Student: The target is the diversity-generating retroelement protein bAvd, from Archaea: MQDLKLFQKSYDFYEEVYPTLKNFPQSERFVMVQKIQDSFLEFISHIISARKASNTLHHLRKADRELEKTKIFFRLSRDLGFISSGQHENISEDLVELGKMLGGWIENEK

The starting binder is a nanobody, numbered sequentially along its chain: QVQLQESGGGLVQPGGSLRLSCAASGDISNVYVMGWYRQSPGKQRELVATIVDGDIKFHVYSVKGRFTISRENAKNAWYLQMNSLKPEDTGVYYCHAIDEDVEHSWGQGTQVTVSS

Co-folded model of the target and the binder:
Amino acid sequence: MQDLKLFQKSYDFYEEVYPTLKNFPQSERFVMVQKIQDSFLEFISHIISARKASNTLHHLRKADRELEKTKIFFRLSRDLGFISSGQHENISEDLVELGKMLGGWIENEK
Amino acid sequence: QVQLQESGGGLVQPGGSLRLSCAASGDISNVYVMGWYRQSPGKQRELVATIVDGDIKFHVYSVKGRFTISRENAKNAWYLQMNSLKPEDTGVYYCHAIDEDVEHSWGQGTQVTVSS
Repeated sequence: MQDLKLFQKSYDFYEEVYPTLKNFPQSERFVMVQKIQDSFLEFISHIISARKASNTLHHLRKADRELEKTKIFFRLSRDLGFISSGQHENISEDLVELGKMLGGWIENEK
Repeated sequence: QVQLQESGGGLVQPGGSLRLSCAASGDISNVYVMGWYRQSPGKQRELVATIVDGDIKFHVYSVKGRFTISRENAKNAWYLQMNSLKPEDTGVYYCHAIDEDVEHSWGQGTQVTVSS
């Protein structure tokens, strides 16, 4: 059930953040937005694989790396002025929560 | 672990130019973020410019049109060309790298002083 909760919260996060991504400056939307989307969707892909595969911990560790890259790209987006500090704070809180859920799952699989 | 060393800082008059270099040693094959930060006296270290995935460049608004980040394809090095320098550009400039394991590497810093 923790795996289903993590997937649902990750899906809800992406759906919630999508309007913010669409509001990036036009040129940066094609570049930074794509990096954010690629890393976060790779994170979701590994969560899905962790539920179905026999090598669960391998997929969870890859998901963890992609989630951390997603955090880096959002921090860069704030530093570059593409999102406000308030937007970044809210996004960061959500990503930290996803990271805590993922970390708990990793501990259970050890 | 990547080790970074800056060079090219110095004293320059307003309107002048400097080129900063960051030399990297060790394996940079998995570095996906390269960049320059600066720290002015009494202030926090702040982003100046970054290269993502080896060739995608971003510059903060305050330096757009004046500074250009670049990388030489065959070298373990990236650069910051600084033109039309202003006194507010004064500070210690640090090169920075992030690898795929999300390990951060920083240089020791090079001083840039813009003054008459």

Tutor: Every structure and binding outcome here comes from computational prediction, not from lab measurement.

Student: Quick sanity check on V102F in CDR3: predicted gain, loss, or wash?

Tutor: Gain. Val102 rests against the target's Glu68, whereas Phe102 spreads across Arg65, Glu68, Lys69 and Ile72. The ring probably covers more of this helix, since even charged side chains offer greasy stems. The binder's Tyr37 also gains a hydrogen bond to target Asp79, though its Glu100 loses a salt bridge to Lys69. This becomes the baseline.

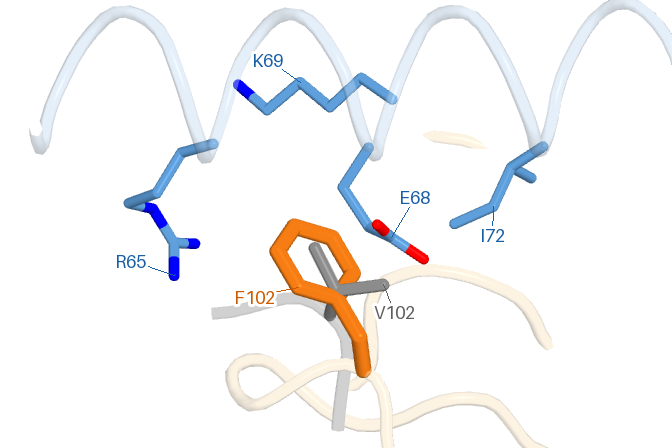
V102F beside target Arg65, Glu68, Lys69 and Ile72, with the old side chain gray, the new one orange and target residues blue. Dashes in these pictures mark polar contacts in a single prediction; a bond that most other predictions lack is treated as absent in the text.

Student: Is modelled complex formation favoured or disfavoured by D53T, F58V and F102Y together?

Tutor: Strongly disfavoured. In the baseline's CDR2, Asp53 pairs with target Lys35, and Phe58 covers target Val31, Met32 and Leu80. Removing that charge and ring could both hurt, but this candidate has no reliable placement, so I can't assign blame.

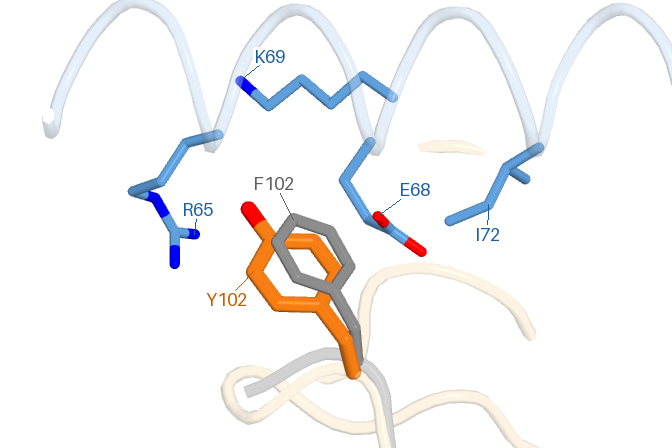
F102Y overlaid on the baseline's pose, near target Arg65, Glu68, Lys69 and Ile72.

Student: Going by the predictions, is the V33M, F102Y variant worth synthesizing for tighter binding?

Tutor: No, it probably binds far worse. In CDR1, Val33 only grazes target Ile72, while Met33 reaches Leu76. Tyr102 keeps the ring's contacts and hydrogen-bonds to the backbone of target Arg65, but the binder's Tyr37 loses its bond to Asp79. These contacts hardly explain so large a drop.

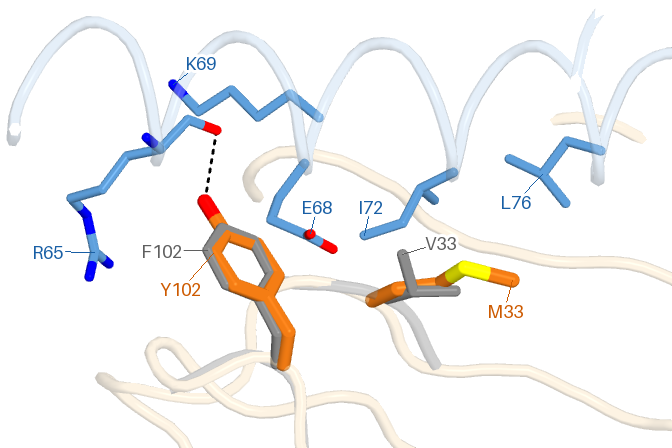
V33M and F102Y with target Arg65, Glu68, Lys69, Ile72 and Leu76.

Student: How does predicted binding shift, if at all, with Y32L, H59Y and E100D?

Tutor: It doesn't appreciably shift. Leu32 keeps Tyr32's contact with target Lys69 but loses Ile72, while the binder's Val33 picks up Leu76. Position 59 still only skims target Leu80. Asp100 retains the hydrogen bond to target Arg65, which uses the binder's backbone. The baseline stays.

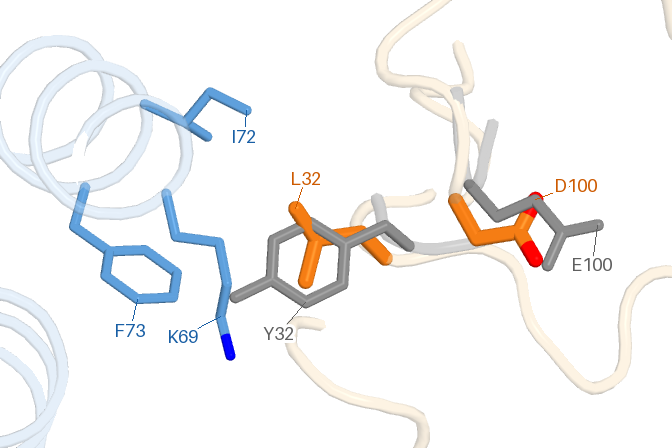
Y32L and E100D with target Lys69, Ile72 and Phe73.

Student: T50D, F58V and F102L: predicted gain, loss, or wash?

Tutor: A large loss, with no dependable model of the complex. Thr50 in CDR2 lies just beside target Leu76, so aspartate may put a charge in greasy surroundings. Both phenylalanines also shrink, and these effects can't be separated.

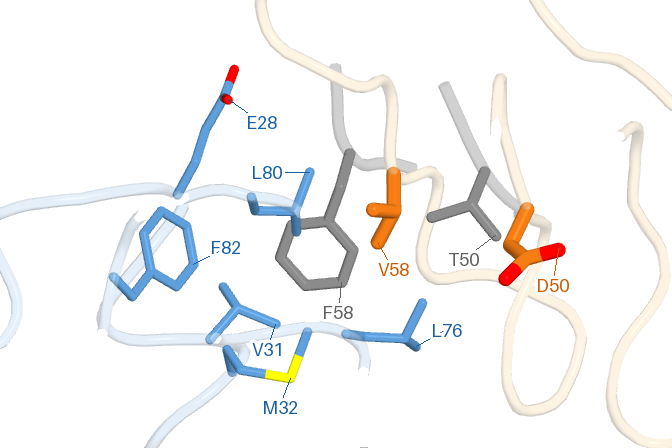
T50D and F58V with target Glu28, Val31, Met32, Leu76, Leu80 and Phe82.

Student: Do the predictions favour complex formation with V52I, E100Q and F102Y?

Tutor: They disfavour it. Ile52 in CDR2 still meets target Phe73, Gln100 keeps the backbone bond, and Tyr102 covers the same patch. Elsewhere, the binder's Tyr32 and Ile56 lose target Ile72 and Lys35 respectively, while its Phe58 gains Glu28. No single cause stands out.

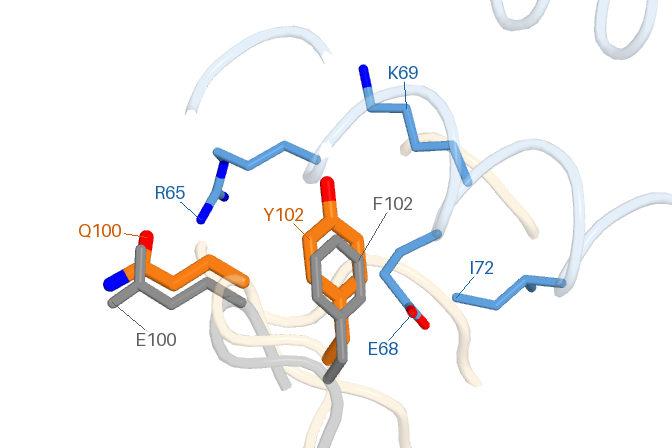
E100Q and F102Y with target Arg65, Glu68, Lys69 and Ile72.

Student: Is V52S worth making if I want tighter binding?

Tutor: No, it is predicted to bind far worse and finds no convincing position on the target. Val52 sits against the ring of target Phe73, and serine is smaller and polar. As the only substitution, it suggests this hydrophobic contact is an anchor.

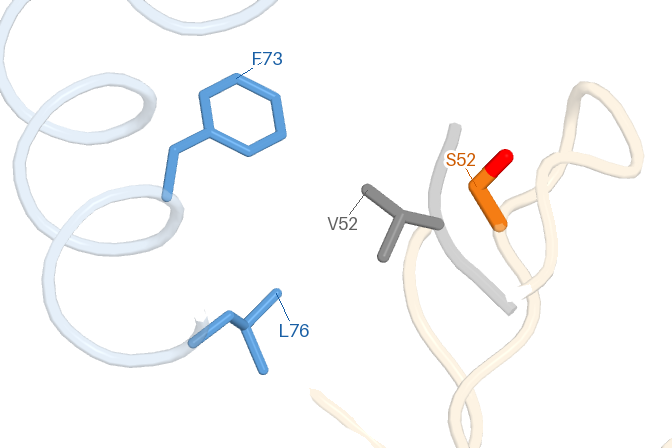
V52S overlaid on the baseline's pose, near target Phe73 and Leu76.

Student: Can you tell me how computed binding shifts with F102Y alone?

Tutor: It shifts downward. Tyrosine matches phenylalanine's contacts and adds a hydrogen bond to the backbone of target Arg65, so the contacts don't explain it. Perhaps that bond doesn't repay stripping water from the hydroxyl. This substitution may also have burdened the earlier candidates carrying it.

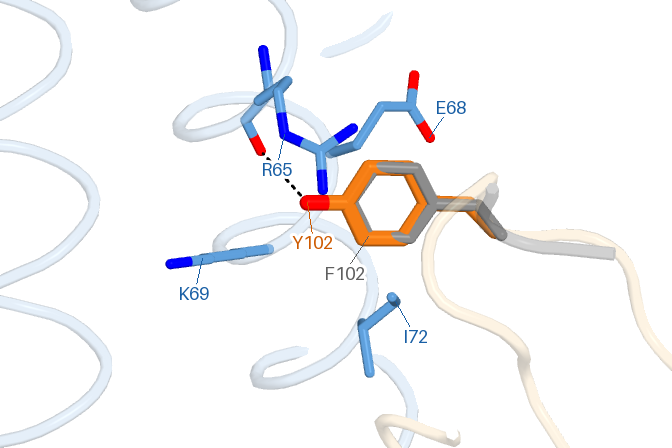
F102Y with target Arg65, Glu68, Lys69 and Ile72.

Student: Quick check on F102D: gain, loss, or wash in the model?

Tutor: A large loss. The ring's packing disappears, and Asp102 sits near the target's negative Glu68, which probably repels it. The binder's Glu100 trades its backbone bond for a salt bridge with target Arg65, and its Tyr37 lets go of Asp79.

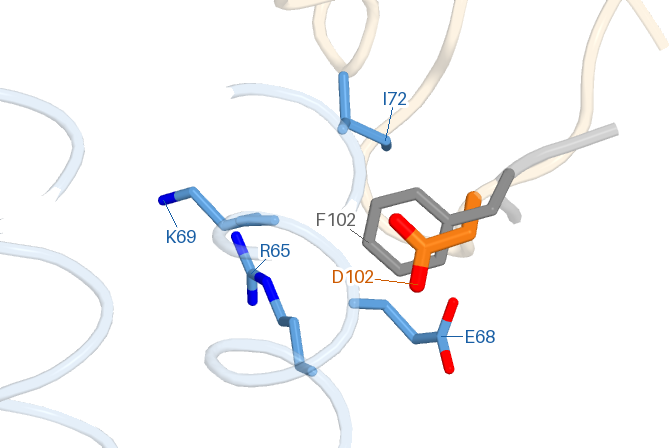
F102D with target Arg65, Glu68, Lys69 and Ile72.

Student: Is complex formation expected to be favoured or disfavoured by Y32F with D53E?

Tutor: Favoured. Phe32 keeps target Lys69 and Ile72 and adds Phe73. Asp53 pairs only with target Lys35, whereas the longer Glu53 forms salt bridges to both Lys35 and Lys69. A less polar ring and a farther-reaching acid both plausibly help, though neither is tested alone. Both join the baseline.

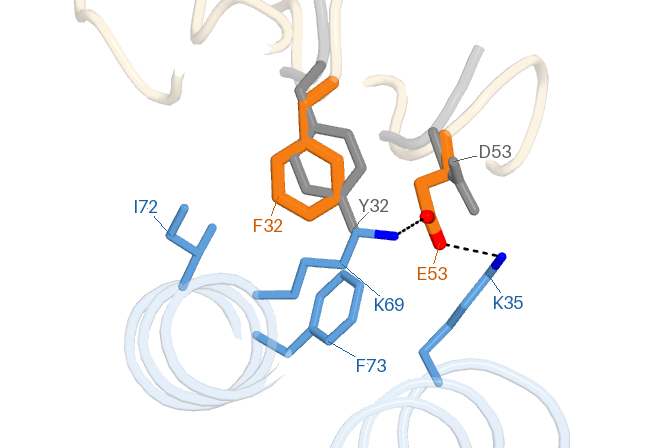
Y32F and D53E with target Lys35, Lys69, Ile72 and Phe73.

Student: Would the predictions justify synthesizing H59I?

Tutor: Probably not; binding looks unchanged. Histidine and isoleucine both merely brush target Leu80, so this CDR2 side chain seems to contribute little. His59 stays.

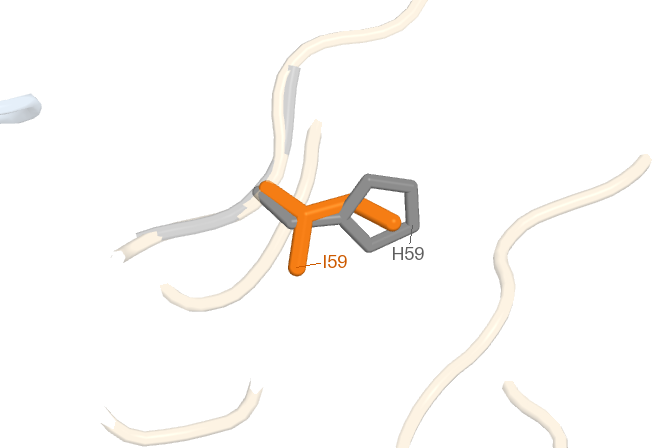
H59I, with no target residue close enough to be drawn.

Student: Which way, if any, does F58R move predicted binding?

Tutor: It stays about level. Arg58 keeps target Val31 and Leu80, gives up Met32 and Phe82, and forms a salt bridge with Glu28. Meanwhile the binder's framework Lys64 loses its own bridge to Glu28, so this looks like an exchange of partners. Phe58 stays.

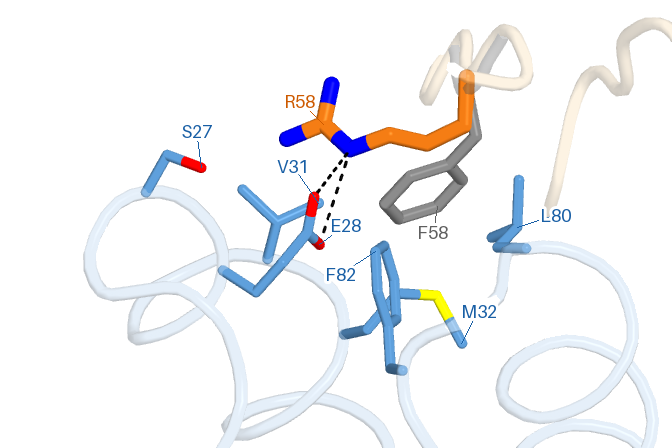
F58R with target Ser27, Glu28, Val31, Met32, Leu80 and Phe82.

Student: V33I, I56F and D101N: computed gain, loss, or wash?

Tutor: Wash. Ile33 firms up a faint contact with target Leu76, but the binder's Val60 loses Leu80. Phe56 in CDR2 meets target Val31 and Lys35 just as isoleucine does, and position 101 remains marginal to target Arg65. The added bulk brings no net benefit, and none of these is kept.

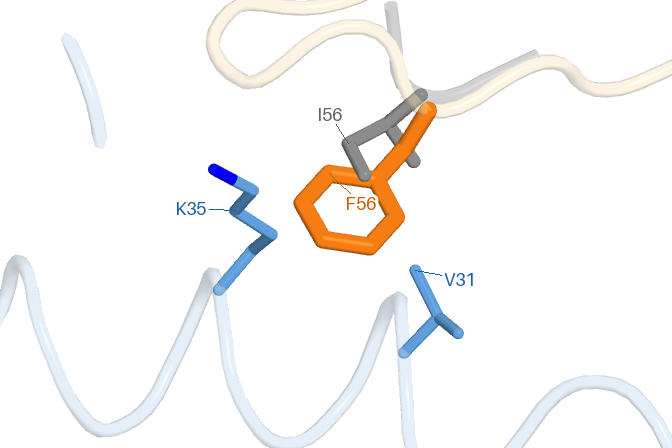
I56F with target Val31 and Lys35.

Student: Does F32D favour or disfavour the modelled complex?

Tutor: It disfavours it. Phe32 lies against target Lys69, Ile72 and Phe73, while Asp32 holds no lasting contact, even with that lysine. The binder's Glu53 gains a backbone hydrogen bond to target Lys35, apparently too little to replace the hydrophobic packing.

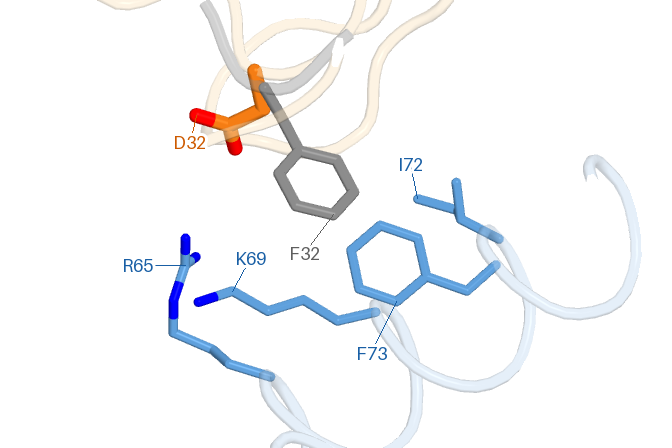
F32D with target Arg65, Lys69, Ile72 and Phe73.

Student: Is the V31I, I56T, I98V variant worth synthesizing for tighter binding?

Tutor: Yes, likely worth it, as predicted binding improves. The substituted residues don't show why: the binder's position 31 makes no stable contact either way, Thr56 keeps target Lys35 but loses Val31, and Val98 in CDR3 withdraws from target Ile72. However, the binder's Val52 now packs against Lys35 and its Glu53 against Phe73, so CDR2 may settle in more closely. All three enter the baseline, with no individual credit.

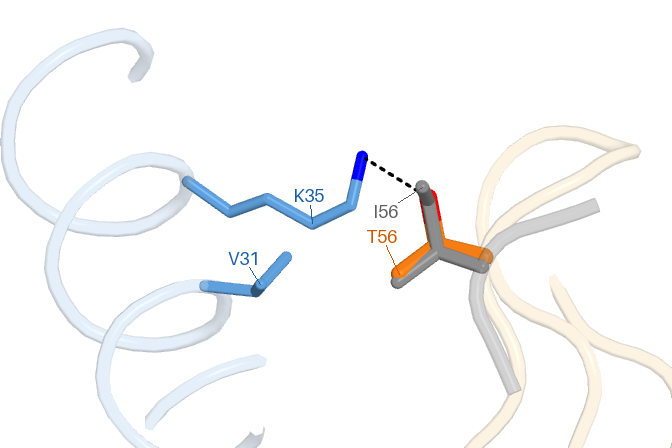
I56T with target Val31 and Lys35.

Student: What shift in binding is expected from E53D, F58Y and F102Y?

Tutor: A steep downward one. Asp53 keeps target Lys35 but loses Lys69 and Phe73. Tyr58 adds hydrogen bonds to target Glu28 and the Met32 backbone, while the binder's Lys64 loses its salt bridge. Tyr102 keeps the ring's contacts but is already unfavourable alone. The shorter acid may add to that cost.

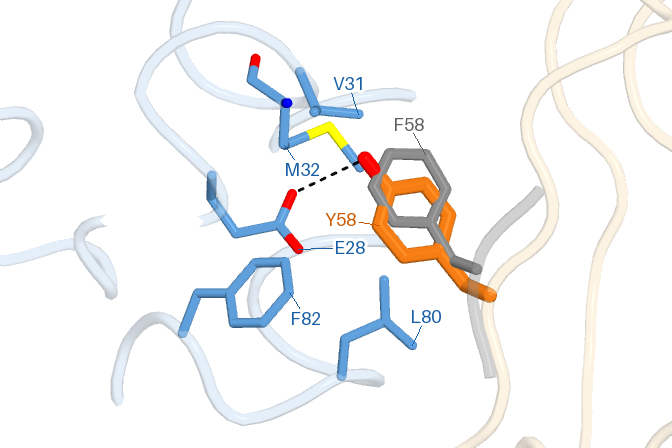
F58Y with target Glu28, Val31, Met32, Leu80 and Phe82.

Student: Sanity check on reverting with F102V: predicted gain, loss, or wash?

Tutor: Loss. Valine touches target Glu68 and Ile72 but leaves Arg65 and Lys69, and the binder's Glu53 swaps its Lys35 salt bridge for a backbone bond. The ring's broader coverage appears to matter in this baseline too.

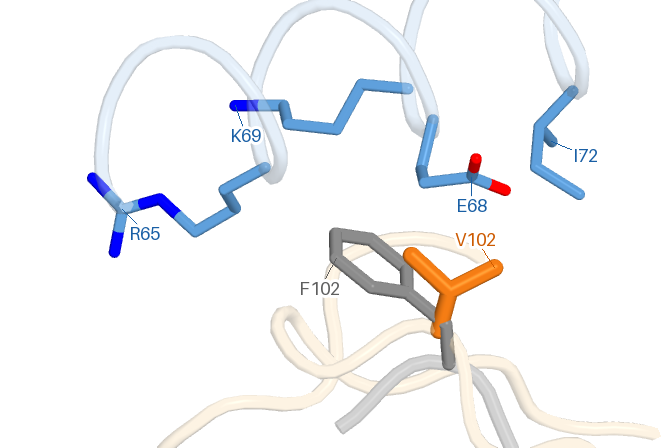
F102V with target Arg65, Glu68, Lys69 and Ile72.

Student: In the model, is complex formation favoured or disfavoured by F32V, T50S and F102R?

Tutor: Heavily disfavoured. Val32 keeps the ring's partners, and Ser50 now packs against target Leu76. Arg102 forms a salt bridge with target Glu68, but it approaches the positive Lys71 and abandons Arg65 and Lys69. The binder's Glu100 also loses its backbone bond. Repulsion and lost coverage are plausible causes, though the other substitutions may contribute.

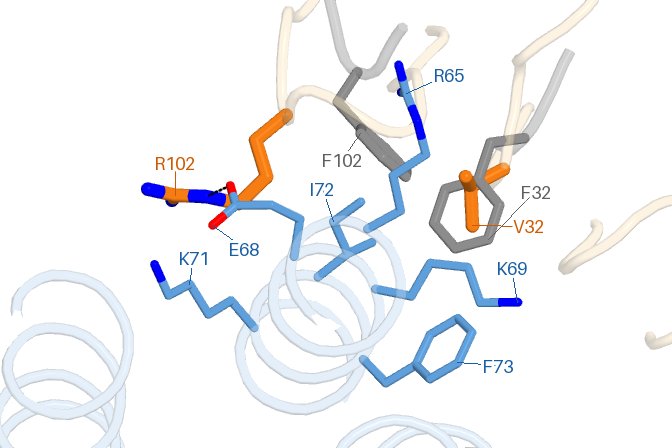
F32V and F102R with target Arg65, Glu68, Lys69, Lys71, Ile72 and Phe73.

Student: Is E100L worth making for tighter binding?

Tutor: No, it is expected to bind worse. Leu100 loses the backbone hydrogen bond to target Arg65 and makes no steady contact. Aspartate and glutamine both preserve that bond, so a polar side chain may help position the loop.

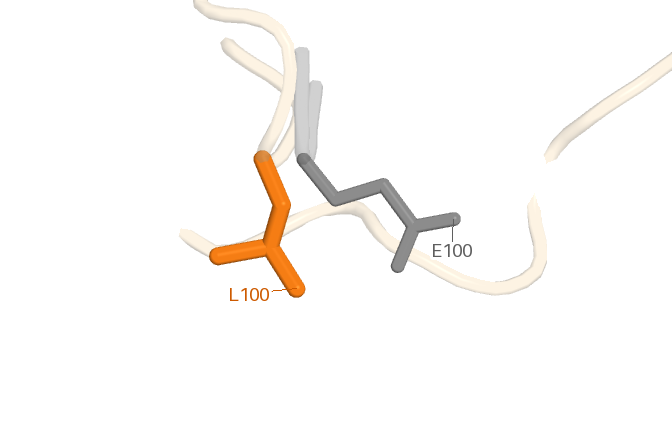
E100L, with no target residue close enough to be drawn.

Student: Which design comes out best overall?

Tutor: The one carrying V31I, Y32F, D53E, I56T, I98V and V102F, which has a confidently modelled interface and is predicted to bind far better than the start: QVQLQESGGGLVQPGGSLRLSCAASGDISNIFVMGWYRQSPGKQRELVATIVEGDTKFHVYSVKGRFTISRENAKNAWYLQMNSLKPEDTGVYYCHAVDEDFEHSWGQGTQVTVSS

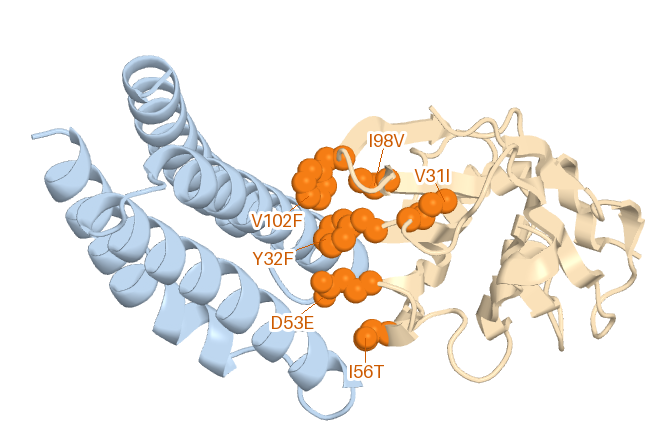
The whole final complex, with the target pale blue, the binder pale orange and side chains that differ from the start as orange spheres.

Student: So what does this target want from a binder?

Tutor: The predictions favour hydrophobic packing on its helices, supported by well-placed charges. On the binder, that means phenylalanine at 102 across target Arg65, Glu68, Lys69 and Ile72, and greasy side chains at 32 and 52 against target Phe73. Glutamate at 53 reaches both target Lys35 and Lys69, and a polar residue at 100 keeps the backbone bond to Arg65.

Position 58 appears to suit a large side chain: phenylalanine covers target Val31, Met32, Leu80 and Phe82, and arginine does about as well. The framework contributes too, with Leu47 and Val60 on target Leu80 and Lys64 paired with Glu28.

The predictions argue against serine at 52, aspartate at 32, leucine at 100, and tyrosine, valine or aspartate at 102. Arginine at 102 and valine at 58 are also suspect, though seen only in combinations. Above all, avoid assuming that an extra hydrogen bond or salt bridge will make up for lost packing.